Student: The target is a bacterial shikimate kinase: MKREVKNMNIFLVGYRCSGKTSVGKTLARKLHRPFADADEELVRENNMSISDMVAQHGWDYFRQQERAVIRQLSSFDNYVIATGGGAILNPDNITDMKNSGFVVWLKATARTIRYRILLDKITETQRPALTDKGLLEEIEDLLAIRNPLYEKAMDMSVETDTPDADGICDIILKNFKTG

The starting nanobody, numbered sequentially, is: DVQLVESGGGLVQAGGSLRVSCAASGRTSIIFSMGWFRQAPGKEREFVAAISGSGGNTYYADSVKGRFTISRDSAKNTVYLQMNSLKPEDTAVYYCAARRPGVDKGRDDPEGYDYWGQGTQVTVSS

In silico complex, binder last:
Amino acid sequence: MKREVKNMNIFLVGYRCSGKTSVGKTLARKLHRPFADADEELVRENNMSISDMVAQHGWDYFRQQERAVIRQLSSFDNYVIATGGGAILNPDNITDMKNSGFVVWLKATARTIRYRILLDKITETQRPALTDKGLLEEIEDLLAIRNPLYEKAMDMSVETDTPDADGICDIILKNFKTG
Amino acid sequence: DVQLVESGGGLVQAGGSLRVSCAASGRTSIIFSMGWFRQAPGKEREFVAAISGSGGNTYYADSVKGRFTISRDSAKNTVYLQMNSLKPEDTAVYYCAARRPGVDKGRDDPEGYDYWGQGTQVTVSS
């Protein structure tokens, strides 16, 4: 049985650096709802970063843990939940999100995502050995695979290339309340 | 809301064993993970063990690793702490705690837990 709109969670899906955390926190504040980030819950549960988790235990372990966290978060009500960029790779996650909440795809172009990734890496010192051009192609390749899955999961999408968390949240709220 | 009730504390000789329990009631569907903390008189509350709801992962403080085992019975909404090879320094009030997701504190930080029981005394005599 699907939940009523008033009790539904709001899930944010989208590729890394698409604005899920900033939009998610702003949305939760406007709705007076709690906010959770599935990746942050994984980090807290395992007491290690996702990169360390993958290095020490492998991708299969990470995806199993991600599956378990999303299943558990889907059993809550009235949360705003940000998910990892690859969460939609497991169709059981899509099923749980759609059954327990309203799913918003935060879209950004590959160029915007690349720009945001590069800003983060500049502040972390060492740059990758590859050029900026190679990163854009990697992002485009991953988006080609993942965008159909985000579209399948979503109830709506919003472009986030222009950083305006309040405006983006207003669009989400208008569509969430009207169905 | 969530109510946590500990039981099973008592007096035990050093080297002995004791099992404490924590029964959760109320809106238990909002519990993300549960843990045990302990507090000796005049000391800060310290982490003992935690168990996740998502994957059955368990975590232990170094001082109890290998001697204590945390487990849960999801059907009864009950978490257990089996304490073996008890030492006088294990003497404390043992508190059960539960946390919701989204709190920006680690599993070993008492400030990360929203719900607490009233505690059960464990006393280990030499």

Tutor: Every structure here is computed, and every statement about binding rests on a prediction rather than a measurement.

Student: The first step combines S52K in the nanobody's CDR2 with P101M and G102E in CDR3. What do the old residues touch, and what happens?

Tutor: The starting design has no reliable placement on the target, so they have no known partners. Predicted affinity is lower. The mutant has no clear pose either, and we keep the starting design as the parent sequence.

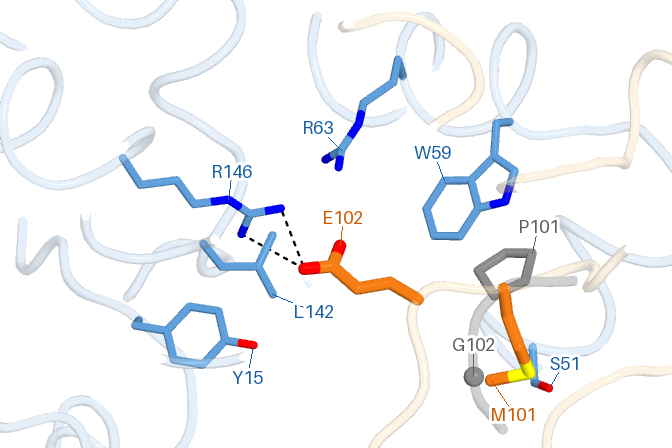
P101M and G102E near target Y15, W59 and R63, with the old binder laid onto the new pose; old side chains are gray, new ones orange and target residues blue. Only one of the repeated predictions is pictured each time, with dashes for its possible hydrogen bonds; some don't hold up in repeat predictions, and the text doesn't count them.

Student: What about S29L in CDR1, with G102N and R107S in CDR3?

Tutor: These also lack known partners. Modelled affinity drops, and with the placement still uncertain, no contact explains why.

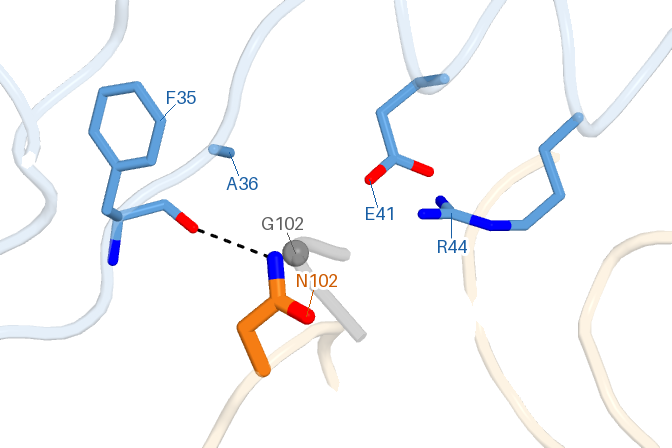
G102N with target F35, A36, E41 and R44.

Student: And R99L alone, in CDR3?

Tutor: R99 has no established contact. Trading its positive charge for a hydrophobic side chain lowers predicted affinity and yields no dependable pose.

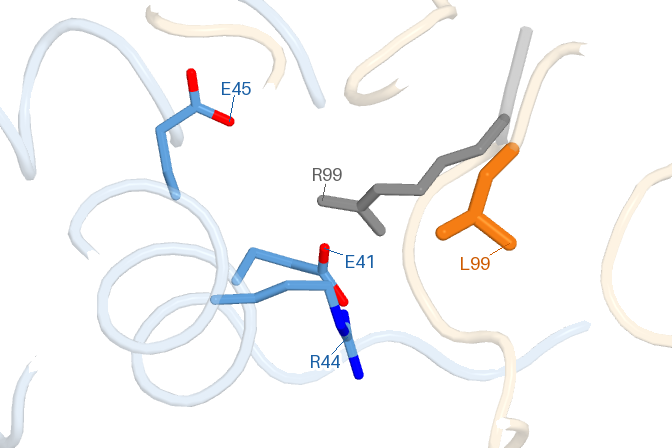
R99L with target E41, R44 and E45.

Student: Suppose that position stays polar, with R99Q?

Tutor: Again the computed affinity is lower and the pose unresolved. Simply removing this charge does not help the starting design.

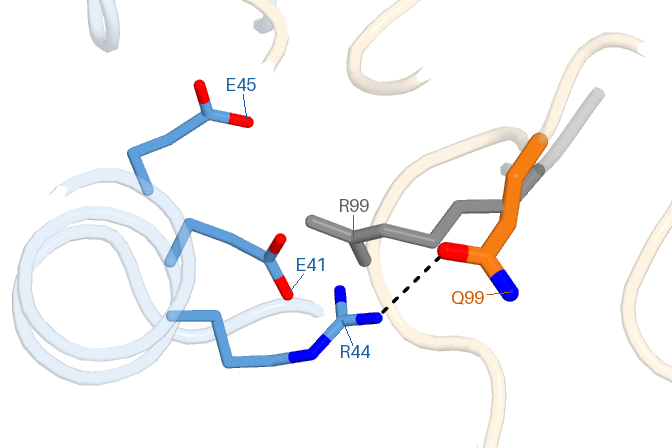
R99Q with target E41, R44 and E45.

Student: The next step makes R100G, D104F and R107Y, all in CDR3.

Tutor: None of these charged residues has an identifiable partner. Predicted affinity is about the same. The added aromatic rings bring no trustworthy placement, and the parent sequence stays.

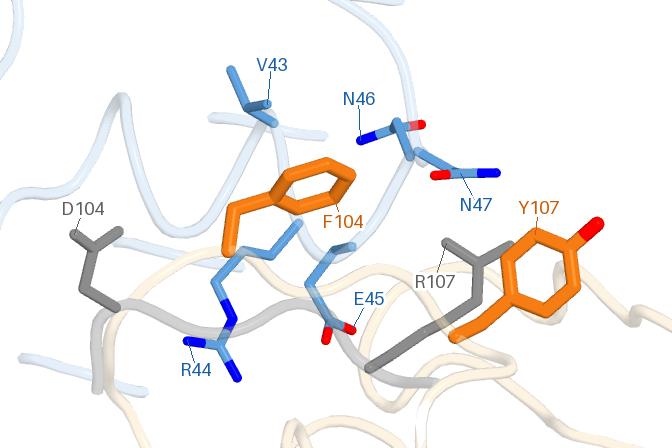
R107Y and D104F with target R44, E45, N46 and N47.

Student: How about S54A in CDR2, with V103P and R107Q in CDR3?

Tutor: Their original contacts are unknown too. The result is lower predicted affinity, with no firm structure to suggest a cause.

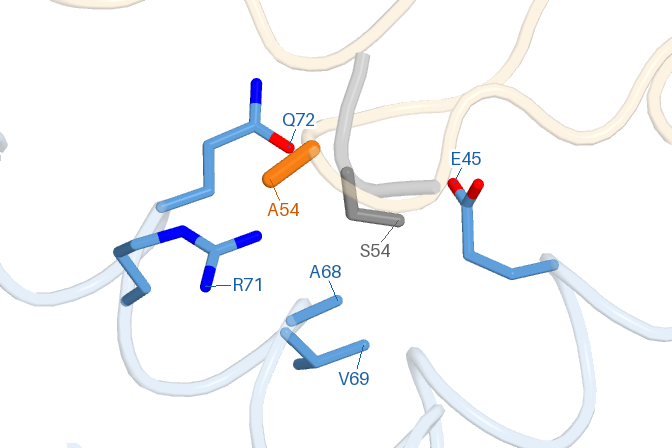
S54A with target A68, V69, R71 and Q72.

Student: Then F32R, N57S and V103E, one in each CDR?

Tutor: The old side chains still cannot be placed against the target. Expected affinity falls, and the docking remains too uncertain to single out a mutation.

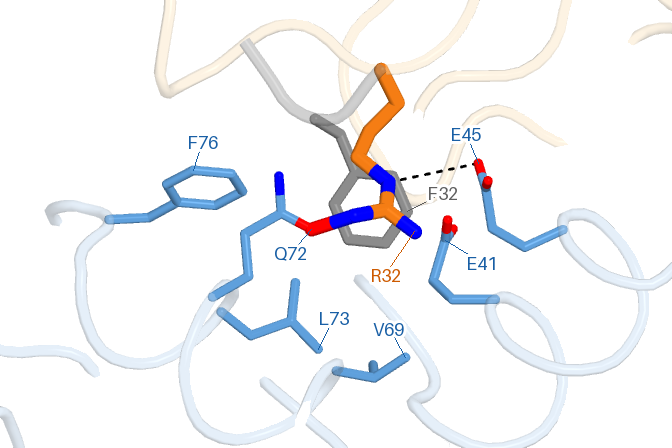
F32R with target E41, V69, Q72, L73 and F76.

Student: What do S52R, N57Q and Y59F do together in CDR2?

Tutor: These positions also begin without defined contacts. Predicted affinity is far higher, and a confident pose appears on a largely helical face of the target. The nanobody's R52 forms a salt bridge with target E45, hydrogen-bonds to Q65 and rests against V69. Its Q57 also hydrogen-bonds to Q65, while F59 lies against E45.

The longer side chains at 52 and 57 plausibly reach partners that serine and asparagine cannot. Lysine at 52 gave no pose earlier, though with different companions, so charge alone may not suffice. We cannot divide the credit, and all three mutations enter the parent sequence.

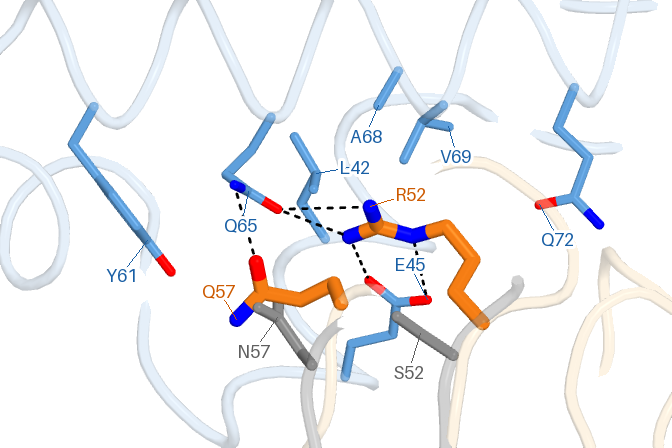
S52R and N57Q with target E45, Q65 and V69.

Student: From that parent, what about S54T, G102E and V103L?

Tutor: All three old residues make hydrogen bonds involving backbone: S54 with target Q72, which it also packs against, G102 with E41, and V103 with R44. Modelled affinity is far lower, and the pose is no longer reliable. Extra bulk may disturb these close approaches, and glutamate at 102 could repel target E41, but the effects are not separated.

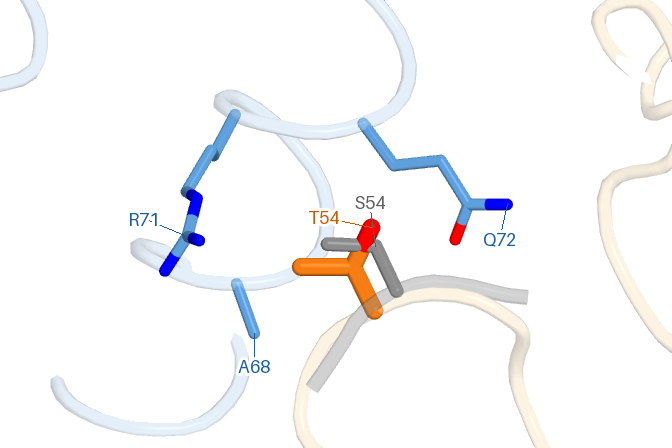
S54T with target A68, R71 and Q72.

Student: And F32V by itself, in CDR1?

Tutor: The nanobody's F32 nestles among target E41, V69, Q72, L73 and F76, with a backbone hydrogen bond to Q72. Predicted affinity drops sharply. Valine only grazes E41, Q72 and F76. Elsewhere, the nanobody's P101 gains packing against target A36 and E41, but its D104 loses a salt bridge with target R44. Valine is hydrophobic too, so the likely problem is size and shape: it cannot fill the space the ring occupies.

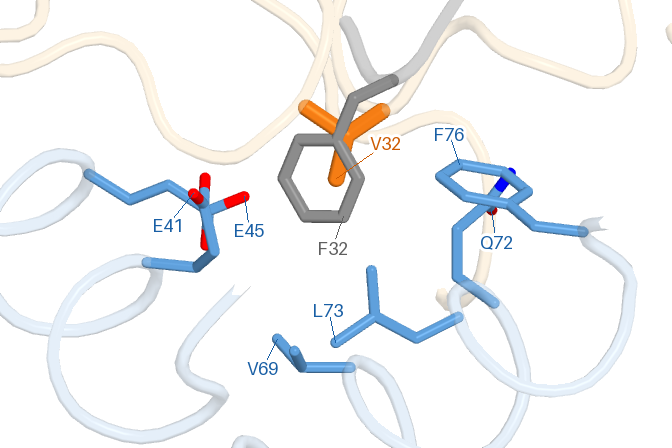
F32V with target E41, V69, Q72, L73 and F76.

Student: Next come I30K in CDR1, and R99Y and R100G in CDR3.

Tutor: I30 just brushes target F76, and R100 just brushes Y79. R99 makes a salt bridge with target E41 but sits near the like charge of R44. This time predicted affinity is higher, and all three join the parent sequence.

Y99 now packs against target R44, K30 remains peripheral, and G100 has no steady partner. The nanobody's P101 gains a backbone hydrogen bond to target Y79. Its R107 trades a backbone hydrogen bond with R44 for packing, and its D104 loses the salt bridge to R44.

Replacing repulsion with a ring against arginine may help, and glycine may let the loop adjust, though neither is isolated. Leucine and glutamine at 99 also removed the charge without benefit, but in a parent with no defined pose.

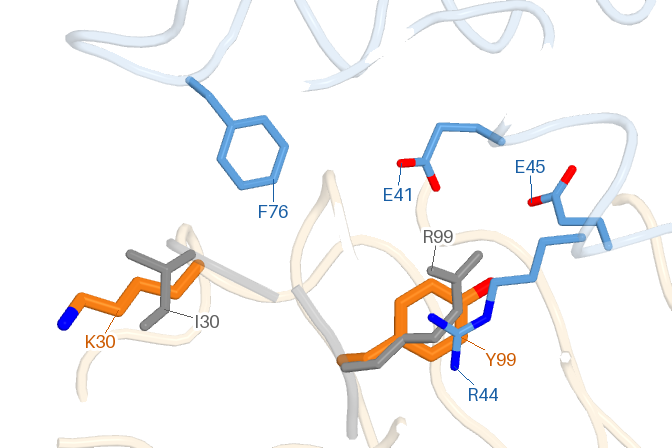
R99Y and I30K with target E41, R44, E45 and F76.

Student: What happens with F32Y, S54T and R107N?

Tutor: F32 fills its mostly hydrophobic patch, and S54 lies against target Q72. R107 runs along target R44, E45 and N47, hydrogen-bonding to the backbone of E45. Computed affinity is much lower, with no credible pose left. Tyrosine's hydroxyl may fit the patch poorly, and asparagine lacks arginine's reach. S54T has now accompanied both losses of the pose, which makes it suspect, but it never appears alone.

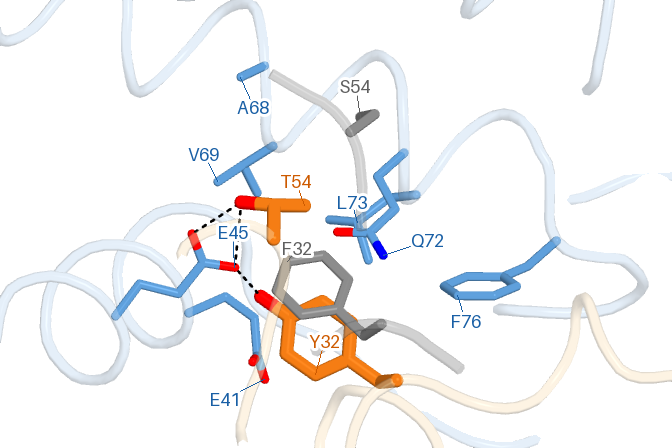
F32Y and S54T with target V69, Q72, L73 and F76.

Student: And I31P in CDR1, together with R52P and Y99S?

Tutor: I31 lightly touches target Q72 and F76. R52 engages E45, Q65 and V69, and Y99 leans on R44. The prediction is for far lower affinity.

P52 merely packs against target E45, and S99 hardly reaches R44. P31 gains packing with Q72, S75 and F76 and a backbone hydrogen bond to Q72, while the nanobody's K30 forms a salt bridge with target D77. However, its F32 loses E41, V69 and the hydrogen bond to Q72. The new contacts at the edge apparently cannot replace those lost at the centre.

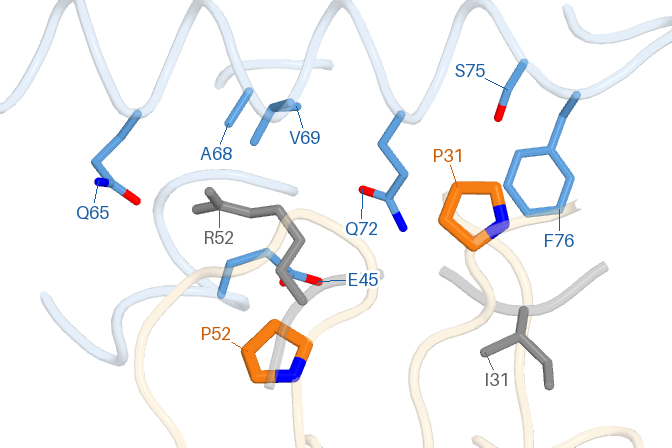
R52P and I31P with target E45, Q65, Q72, S75 and F76.

Student: What about D104S alone?

Tutor: In this parent, D104 has no stable target contact. Predicted affinity rises, and the mutation is carried forward. Serine itself only skims target R44, but its neighbours shift. The nanobody's G100 gains a backbone hydrogen bond to R44 and its V103 packs against target E40 and E41, while P101 gives up its hydrogen bond to Y79. Removing an unpaired negative charge may let CDR3 settle closer to those glutamates.

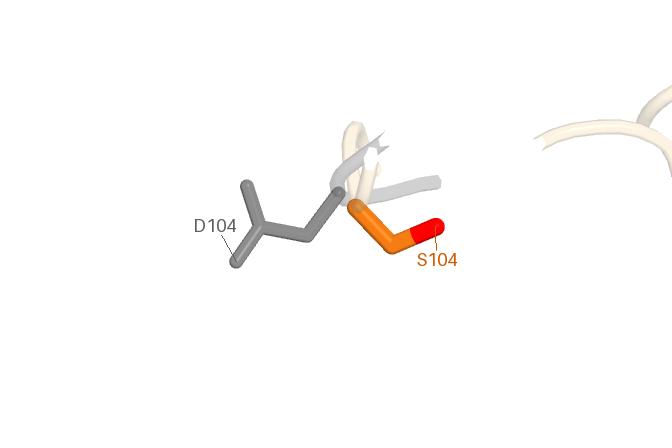
D104S, with no target residue close enough to be drawn.

Student: How do K30S, S54N and Q57S fare?

Tutor: K30 has only a glancing contact with target F76. S54 packs against Q72 with a backbone hydrogen bond, and Q57 both packs against and hydrogen-bonds to Q65. Predicted affinity is essentially unchanged, so the parent sequence stays. S30 still grazes F76, N54 keeps only the packing, and S57 keeps only the hydrogen bond. These positions seem to allow some polar alternatives, at least in combination.

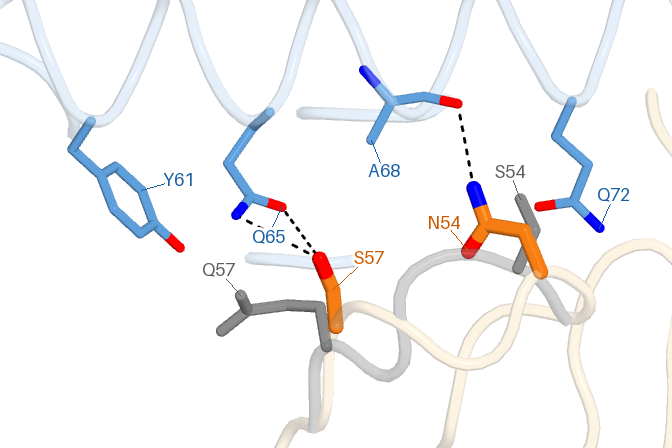
S54N and Q57S with target Y61, Q65, A68 and Q72.

Student: Then F32M, G53R and P101V?

Tutor: F32 sits in its usual patch, G53 in CDR2 scarcely meets target Q72, and P101 packs against L73, F76 and Y79. Modelled affinity falls steeply.

M32 retains much of the packing but loses target V69 and the hydrogen bond to Q72. V101 leaves L73 and picks up A36 and E41, while R53 makes only faint contact. The nanobody's R107 gains backbone hydrogen bonds, but its F59 loses target N46 and its V103 loses E40 and E41. The rigid rings of phenylalanine and proline may fit this surface more snugly, although G53R could also contribute.

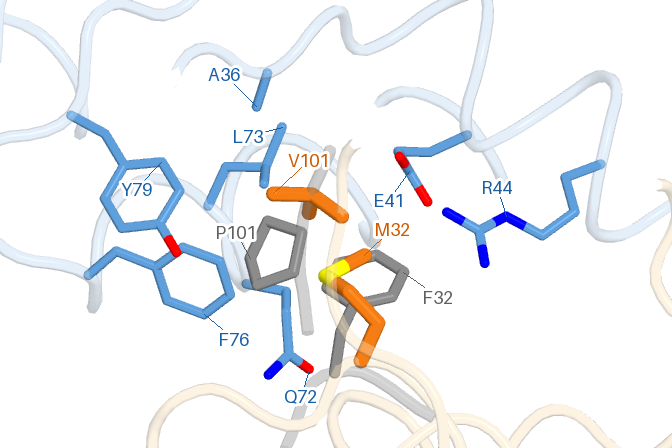
F32M and P101V with target A36, E41, L73, F76 and Y79.

Student: And K105E in CDR3?

Tutor: K105 makes only slight contact with target R44. Reversing its charge gives lower predicted affinity. E105 forms a backbone hydrogen bond with R44 but no salt bridge. The nanobody's G106 and G112 gain backbone hydrogen bonds to R44 too, and P101 regains its bond to Y79. Yet the G100 and V103 contacts that arrived with D104S disappear. As with aspartate at 104, a negative charge here may shift the loop away from target E40 and E41.

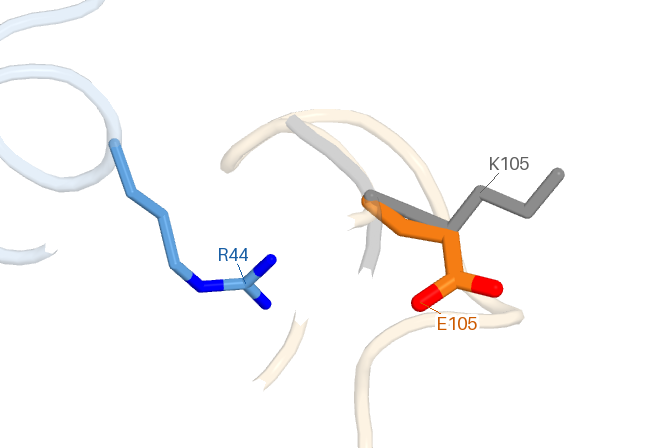
K105E with target R44.

Student: Which design comes out best overall?

Tutor: The parent sequence carrying I30K, S52R, N57Q, Y59F, R99Y, R100G and D104S, with far higher predicted affinity than the start: DVQLVESGGGLVQAGGSLRVSCAASGRTSKIFSMGWFRQAPGKEREFVAAIRGSGGQTFYADSVKGRFTISRDSAKNTVYLQMNSLKPEDTAVYYCAAYGPGVSKGRDDPEGYDYWGQGTQVTVSS

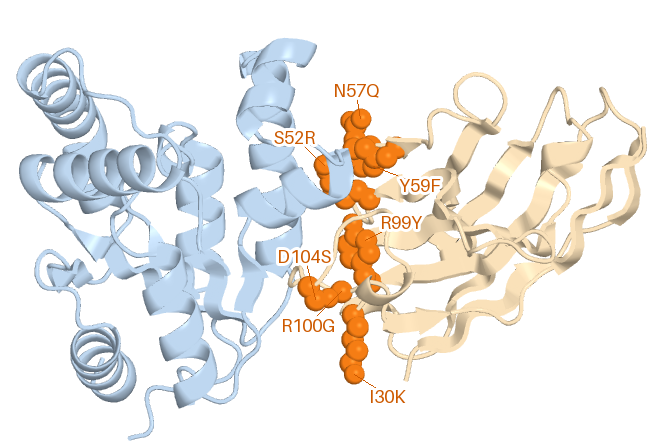
The final complex, with the target pale blue, the nanobody pale orange and side chains that differ from the start as orange spheres.

Student: So what does this target want from a binder?

Tutor: The predictions favor phenylalanine at nanobody position 32, against target V69, L73 and F76, with proline at 101 covering L73, F76 and Y79. In CDR2, they favor arginine at 52 to pair with target E45 and Q65, a hydrogen-bonding side chain at 57 for Q65, and phenylalanine at 59 against E45 and N46.

In CDR3, the favored design sets tyrosine at 99 against target R44 and keeps glycines at 100 and 102, which make backbone hydrogen bonds to R44 and E41. Valine at 103 packs against E40, E41 and R44, while the nanobody's R107 and D108 reach target N47.

The predictions argue against shrinking F32 or putting acidic residues at 104 and 105 in this loop. Less certainly, because these came in combinations, they disfavor other replacements of F32, proline at 52, threonine at 54 and glutamate at 102.